Q: The target is an NTP pyrophosphohydrolase MazG-like domain-containing protein: MRDLIIKIEGWAVKRNLHMADPSKQTLKLGEEFGELCEGLAKGKPEQVKDSIGDMVVVLTILSMQLGTSLEECAEGAYDEIKNRKGKTINGMFVKEADLE

The starting nanobody, numbered sequentially along its chain, is: QVQLVESGGGLVQAGDSLRLSCAASGLPVSTSILGWFRQAPGREREFVASINPRGRTFYGTDSVKGRFAISRDNAKNTMYLQMNSLKPEDTAVYYCAAKDVRGTLKNKLYWGQGTQVTVSS

A model of the two together, with the target as the first chain:
């Protein structure tokens, strides 16, 4: 995974995408999320897989545009959740603060 | 008000080294994406190097990579481009650029006025 992220970063740098306005990259993320939703709704497993991969590419570039990296963002997210308490209800994790 | 001022350009011979400086005011280099671009006559502006707030560096082409090094001095609020083993094809106007990335989705890229680098054979 890390080697692929480094290749994606190199691809983006070659095209000067890492210095670009994050607004357009954010819109691209929304487009790929829509493709994922369509794939799930219509039972298109290849589109689902492709959309997930495309979102990784978009997030890698977006994180660079924001002065960080996908790895740093993911590490911070994991640090936040690794000891989070709660329950899985209907296939969704519900954190303890949202349980009543 | 953000201002970027390049210095250190000039005329050198192939194989020489040159160090460009970019002094920033109105914007802290420590929390910005910093970059160098170049433009030769009749050509599009080309990405040369960048450094992000975490100190990670990127370089445009393989011919620049290994010969050029971007750095910064947070205390002086200044970025640098060390250019070694210069070639005539490095002749261009060099621009520094900075982008404030402190949590904004719309960030503004600021540009210097440029400094001429001429490498004679």
């Amino acid at each position: 995974m890390r080697d692929l992220i480094i290749k994606i970063e190199g691809w983006a740098v070659k095209r000067n995408l890492h210095m670009a306005d994050p607004s357009k990259q954010t819109l691209k993320l929304g487009e790929e999320f829509g493709e994922l939703c369509e794939g799930l709704a219509k039972g298109k497993p290849e589109q689902v897989k492709d959309s997930i991969g495309d979102m990784v590419v978009v997030l890698t570039i977006l994180s660079m545009q924001l002065g960080t990296s996908l790895e740093e963002c993911a590490e911070g997210a994991y640090d936040e959740i690794k000891n989070r308490k709660g329950k899985t209800i209907n296939g969704m994790f519900v954190k303890e603060a949202d349980l009543e | 008000q953000v201002q970027l001022v390049e210095s250190g350009g000039g005329l050198v011979q192939a194989g020489d080294s040159l160090r460009l400086s970019c002094a920033a005011s109105g914007l802290p280099v420590s929390t910005s994406i910093l970059g160098w671009f170049r433009q030769a006559p009749g050509r599009e502006r080309e990405f040369v190097a960048s450094i992000n707030p975490r100190g990670r560096t990127f370089y445009g082409t393989d011919s620049v990579k290994g010969r050029f090094a971007i750095s910064r001095d947070n205390a002086k609020n200044t970025m640098y481009l060390q250019m070694n083993s210069l070639k005539p094809e490095d002749t261009a106007v060099y621009y520094c650029a900075a982008k404030d990335v402190r949590g904004t989705l719309k960030n503004k890229l600021y540009w210097g006025q440029g400094t001429q680098v001429t490498v004679s054979s």

A: Every structure and effect on binding here comes from computational prediction, not measurement.

Q: What happens on changing the binder's phenylalanine 58 to lysine, leucine 105 to isoleucine and asparagine 107 to aspartate?

A: Predicted affinity is far lower than at the start, and no reliable binding pose emerges. Phe58 originally lies against target Val13 and Met64, while Leu105 and Asn107 meet target Ser23 and Pro22, respectively. Lysine probably suits the greasy valine and methionine patch poorly, though the replacements cannot be separated.

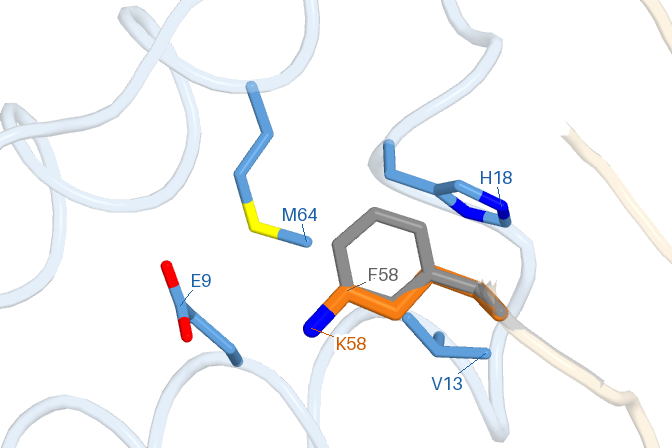
Phenylalanine 58 to lysine, overlaid on the earlier pose near target Val13 and Met64, with the old side chain gray, the new orange and target residues blue. These views use one predicted model apiece and draw its polar contacts as dashes; some don't hold up in repeat predictions, and the text doesn't count them.

Q: What about arginine 54 to leucine, asparagine 107 to glutamine and leucine 109 to phenylalanine?

A: Predicted affinity is higher, making this the running best. Leu54 gives up a salt bridge to target Glu72 but rests against it and Thr68. Gln107 keeps the contact with target Pro22, and Phe109 packs against target Met19, which leucine only grazed. The added packing may offset the lost charge pair.

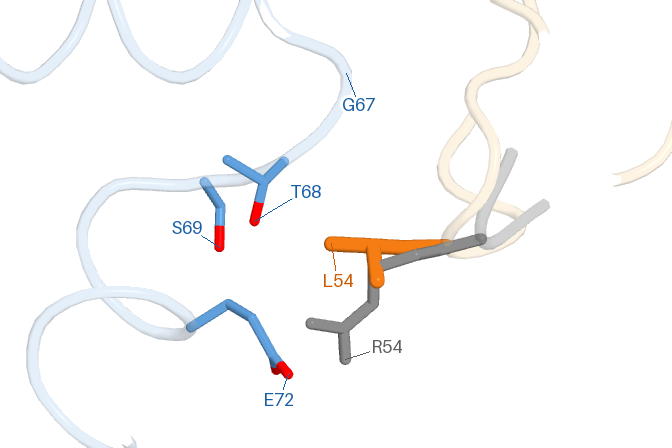
Arginine 54 to leucine, beside target Thr68 and Glu72.

Q: And lysine 106 to proline?

A: This candidate has higher predicted affinity and is carried forward. Lys106 has no stable partner, and proline only brushes target Asp21, but the backbone of neighbouring Gln107 gains a hydrogen bond to that aspartate. Proline's rigid ring may hold CDR3 in a suitable shape.

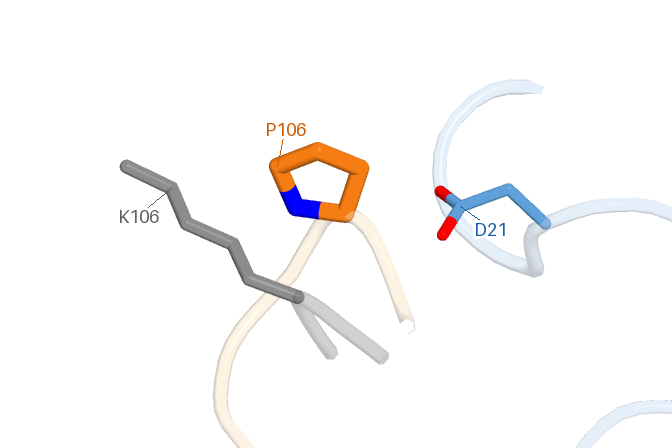
Lysine 106 to proline, near target Asp21.

Q: How do glycine 35 to valine, proline 53 to glutamine and phenylalanine 109 to isoleucine fare?

A: Predicted affinity is much lower, with no dependable pose. In the running best, Pro53 sits against target Gly67, while Gly35 skims target Met19 and Phe109 packs against it. Glycine allows a close approach, so the compact proline may fit there better than glutamine.

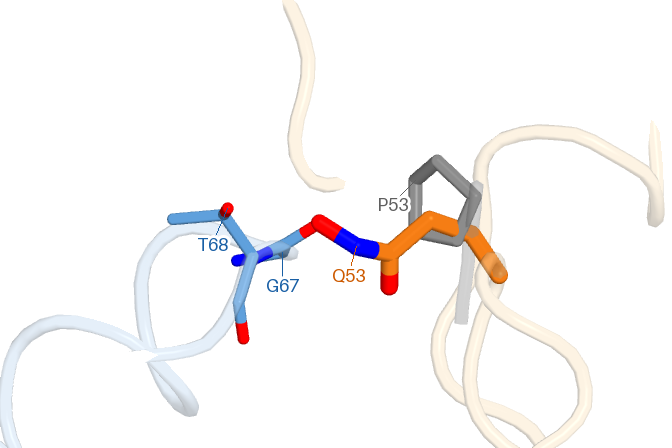
Proline 53 to glutamine, by target Gly67 and Thr68.

Q: What of glycine 35 to leucine, serine 50 to glycine and phenylalanine 58 to arginine?

A: They give far lower predicted affinity, and the binder cannot be placed confidently. Gly35 and Ser50 touch the target only lightly in the running best, around Met19. Crowding at 35 or a charge facing target Val13 and Met64 could be responsible.

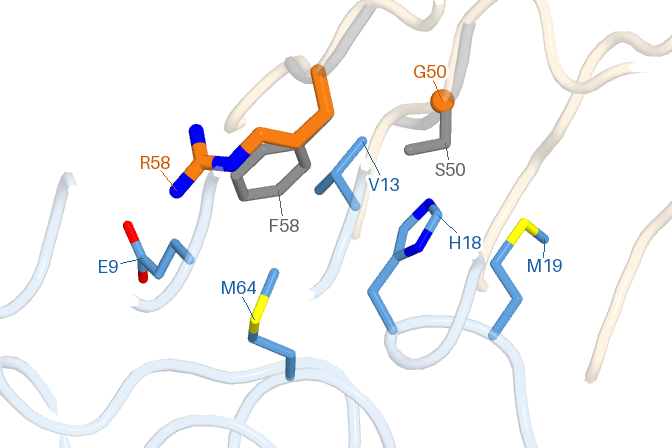
Phenylalanine 58 to arginine and serine 50 to glycine, overlaid on the earlier pose near target Val13, His18 and Met64.

Q: What follows from leucine 54 to arginine, threonine 104 to arginine and phenylalanine 109 to leucine?

A: Predicted affinity is higher, and this becomes the running best. Arg54 restores the salt bridge to target Glu72, Leu109 again only grazes target Met19, and position 104 has no lasting contact before or after. The charge pair is a plausible contributor, but the reverse replacement was also part of a gain, so the contacts leave the cause open.

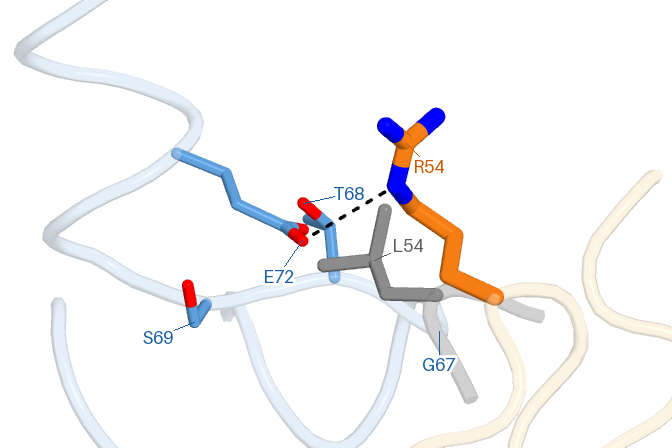
Leucine 54 to arginine, beside target Thr68 and Glu72.

Q: And serine 50 to isoleucine?

A: That alone makes predicted affinity far lower, leaving no credible pose. Ser50 hydrogen-bonds to target His18 in the current running best. Isoleucine removes the hydroxyl and adds branched bulk where there is probably little room.

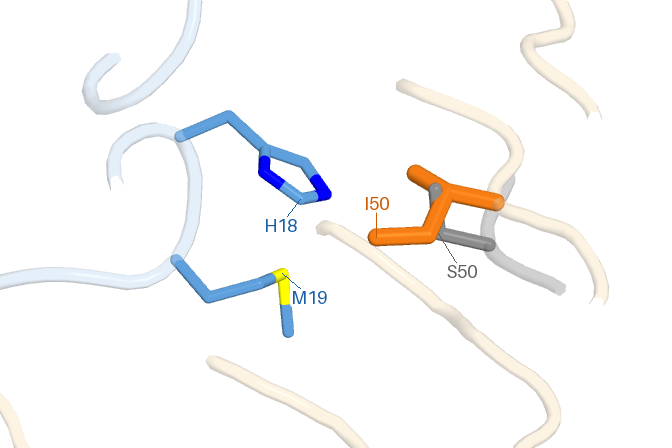
Serine 50 to isoleucine, near target His18 and Met19.

Q: How about serine 50 to valine, proline 53 to arginine and arginine 56 to tyrosine?

A: Again predicted affinity is much lower, and the pose is unresolved. The original residues supply the hydrogen bond to target His18, the fit against Gly67 and a salt bridge to Glu9. Valine cannot make that hydrogen bond, nor tyrosine that salt bridge, so several losses may add up.

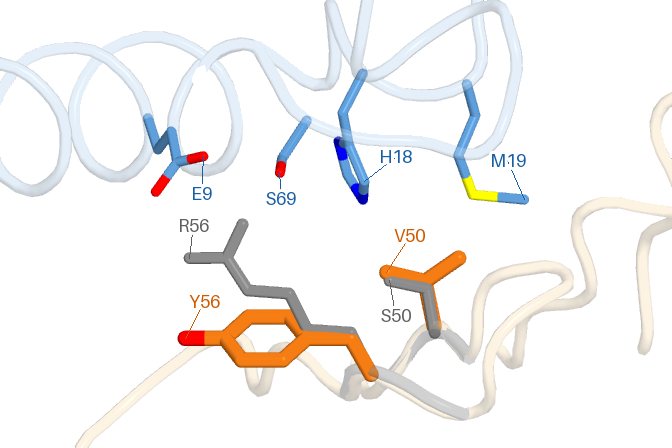
Arginine 56 to tyrosine and serine 50 to valine, overlaid on the earlier pose near target Glu9 and His18.

Q: What does arginine 56 to asparagine do?

A: Predicted affinity is lower, so Arg56 stays. Its salt bridge to target Glu9 disappears, and the shorter, neutral asparagine finds no consistent partner. This suggests that reach and positive charge matter here.

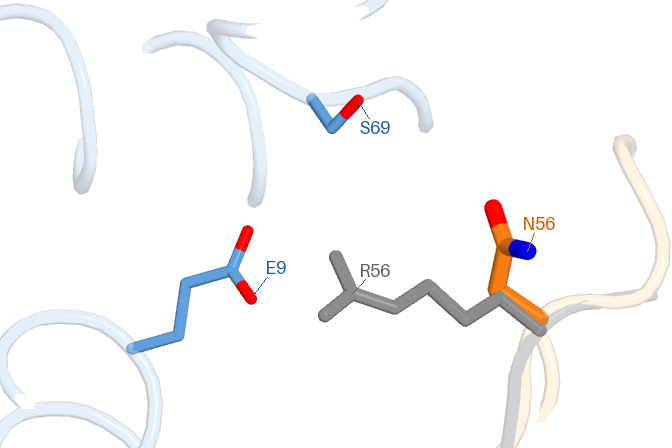
Arginine 56 to asparagine, with target Glu9 and Ser69.

Q: And tyrosine 59 to phenylalanine, valine 101 to tyrosine and proline 106 to isoleucine?

A: The candidate's predicted affinity is far lower, without a trustworthy pose. Val101 nestles against target Leu66 and Gly67 in the running best, whereas Tyr59 and Pro106 make only glancing contacts. Tyrosine may be too large at 101, and losing proline may loosen the loop.

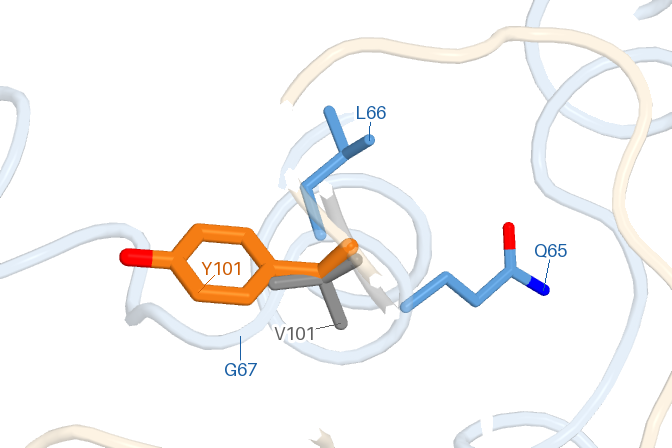
Valine 101 to tyrosine, by target Gln65, Leu66 and Gly67.

Q: What comes of phenylalanine 58 to tryptophan, lysine 99 to asparagine and leucine 105 to phenylalanine?

A: Predicted affinity is much lower. Trp58 keeps target Val13 and Met64 and adds a hydrogen bond to Glu9. However, Asn99 trades lysine's packing against target Met19 and Ala20, and its hydrogen bond to the Gln65 backbone, for one to the Met19 backbone. Phe105 retains target Pro22 but loses Ser23. The CDR3 losses may outweigh the gains, which also include new packing by binder Phe37 and Leu109.

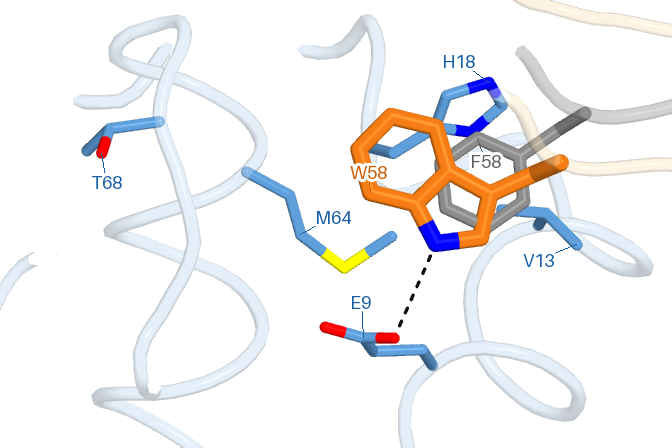
Phenylalanine 58 to tryptophan, among target Glu9, Val13 and Met64.

Q: What about serine 50 to proline?

A: Far lower predicted affinity results, with no convincing pose. Proline cannot reproduce the hydrogen bond to target His18 and may also distort the binder's strand.

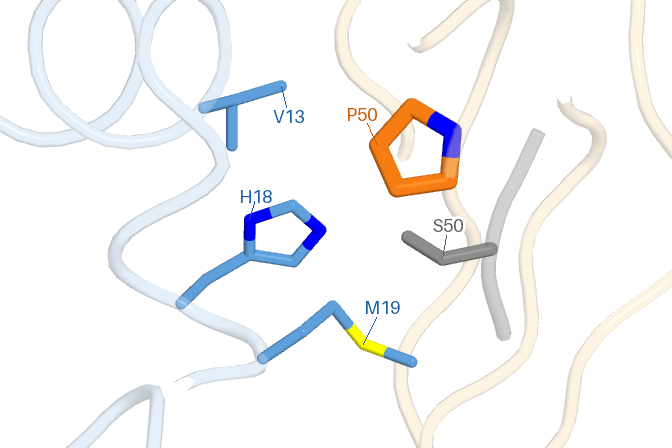
Serine 50 to proline, near target Val13, His18 and Met19.

Q: How do serine 50 to alanine, asparagine 52 to leucine and glutamine 107 to histidine fare?

A: Predicted affinity is much lower, and placement is uncertain. In the running best, Asn52 lies against target Gly67, and Gln107 engages target Asp21 and Pro22. Alanine is small but cannot bond to target His18 as serine does, hinting that the hydroxyl matters, although either other replacement could explain the drop.

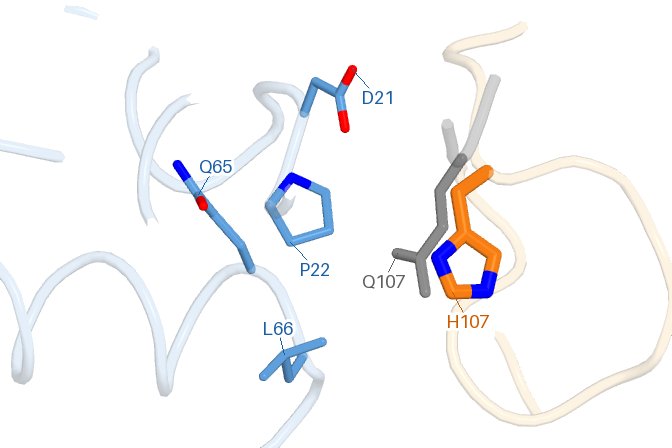
Glutamine 107 to histidine, beside target Asp21 and Pro22.

Q: And isoleucine 33 to lysine, arginine 56 to asparagine and phenylalanine 58 to methionine?

A: Together they leave predicted affinity far lower, with no reliable pose. Ile33 ordinarily packs against target Met19, Gln65 and Gly67, where burying a charge is probably costly. The candidate also loses the aromatic ring at 58 and includes Asn56, already unfavorable alone.

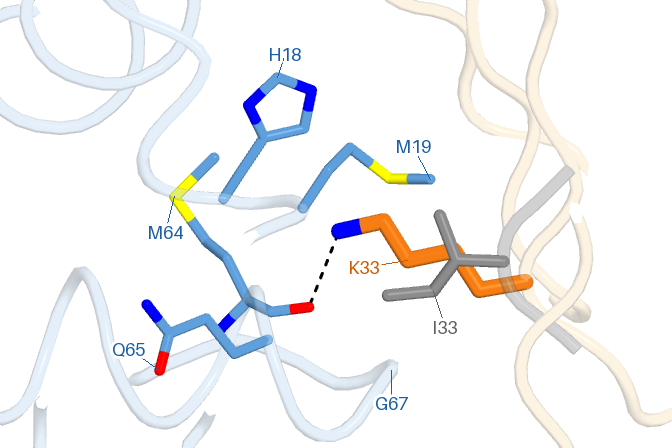
Isoleucine 33 to lysine, among target Met19, Gln65 and Gly67.

Q: What happens with asparagine 52 to histidine, arginine 54 to lysine and proline 106 to aspartate?

A: Predicted affinity is much lower. Lys54 preserves the salt bridge to target Glu72, but His52 only skims target Met64, Gly67 and Thr68. Asp106 has no stable contact, Leu105 loses target Ser23, and Gln107 loses its backbone bond to target Asp21. That fits the idea that proline organizes this loop, and the two aspartates might also repel each other.

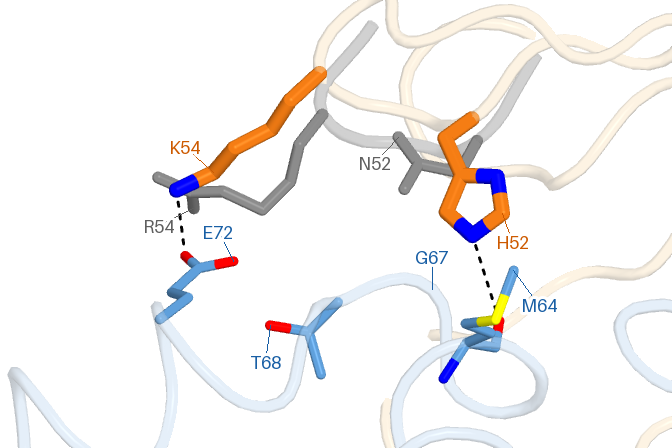
Arginine 54 to lysine and asparagine 52 to histidine, near target Gly67 and Glu72.

Q: What of isoleucine 33 to tryptophan, leucine 34 to phenylalanine and arginine 54 to glycine?

A: Here predicted affinity is far lower, and the pose shifts. Trp33 keeps only target Met19, Phe34 loses a faint contact with it, and Gly54 forfeits the salt bridge. The hydrogen bonds to target His18 and Asp21 vanish, as does Pro53's fit against target Gly67, while binder Asn52 and Phe58 gain contacts. The bulky tryptophan may push the binder out of position.

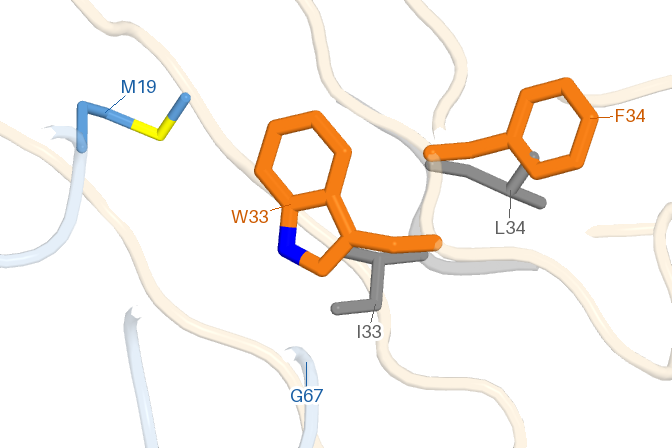
Isoleucine 33 to tryptophan and leucine 34 to phenylalanine near target Met19 and Gly67, with the old binder overlaid on the new pose.

Q: Which design is best overall?

A: It carries threonine 104 to arginine, lysine 106 to proline and asparagine 107 to glutamine: QVQLVESGGGLVQAGDSLRLSCAASGLPVSTSILGWFRQAPGREREFVASINPRGRTFYGTDSVKGRFAISRDNAKNTMYLQMNSLKPEDTAVYYCAAKDVRGRLPQKLYWGQGTQVTVSS

Its predicted affinity is far higher than the starting design's, and its interface is modelled with moderate confidence.

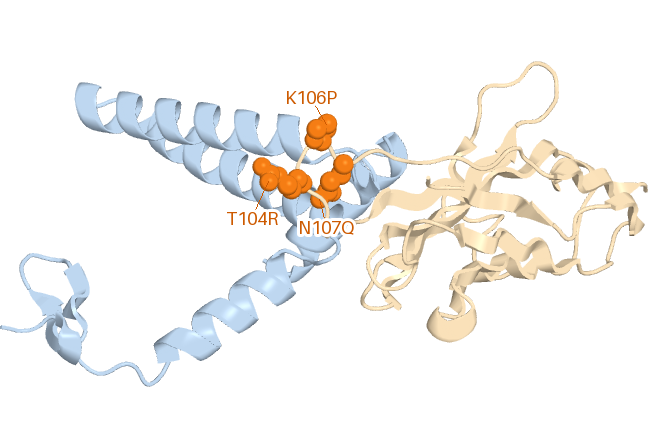
The final complex, with the target pale blue, the binder pale orange and side chains that differ from the start as orange spheres.

Q: What does this target want from a binder?

A: The predictions favor a hydrophobic centre, with binder Ile33, Phe37, Phe47 and Phe58 covering target Val13, Met19 and Met64. They favor a small hydrogen-bonding residue at binder position 50, facing target His18, and long positive side chains at 56 and probably 54, facing target Glu9 and Glu72. Compact binder residues at 52, 53 and 101 fit around target Gly67. In CDR3, Lys99 reaches the target backbone, and Pro106 appears to position Leu105 and Gln107 along target Asp21 to Ser23.

Single replacements give the clearest support to Ser50, Arg56 and Pro106. More tentatively, the combined candidates argue against charge at 33 or 58, added bulk at 33, 35, 52, 53 or 101, and a shorter side chain at 99.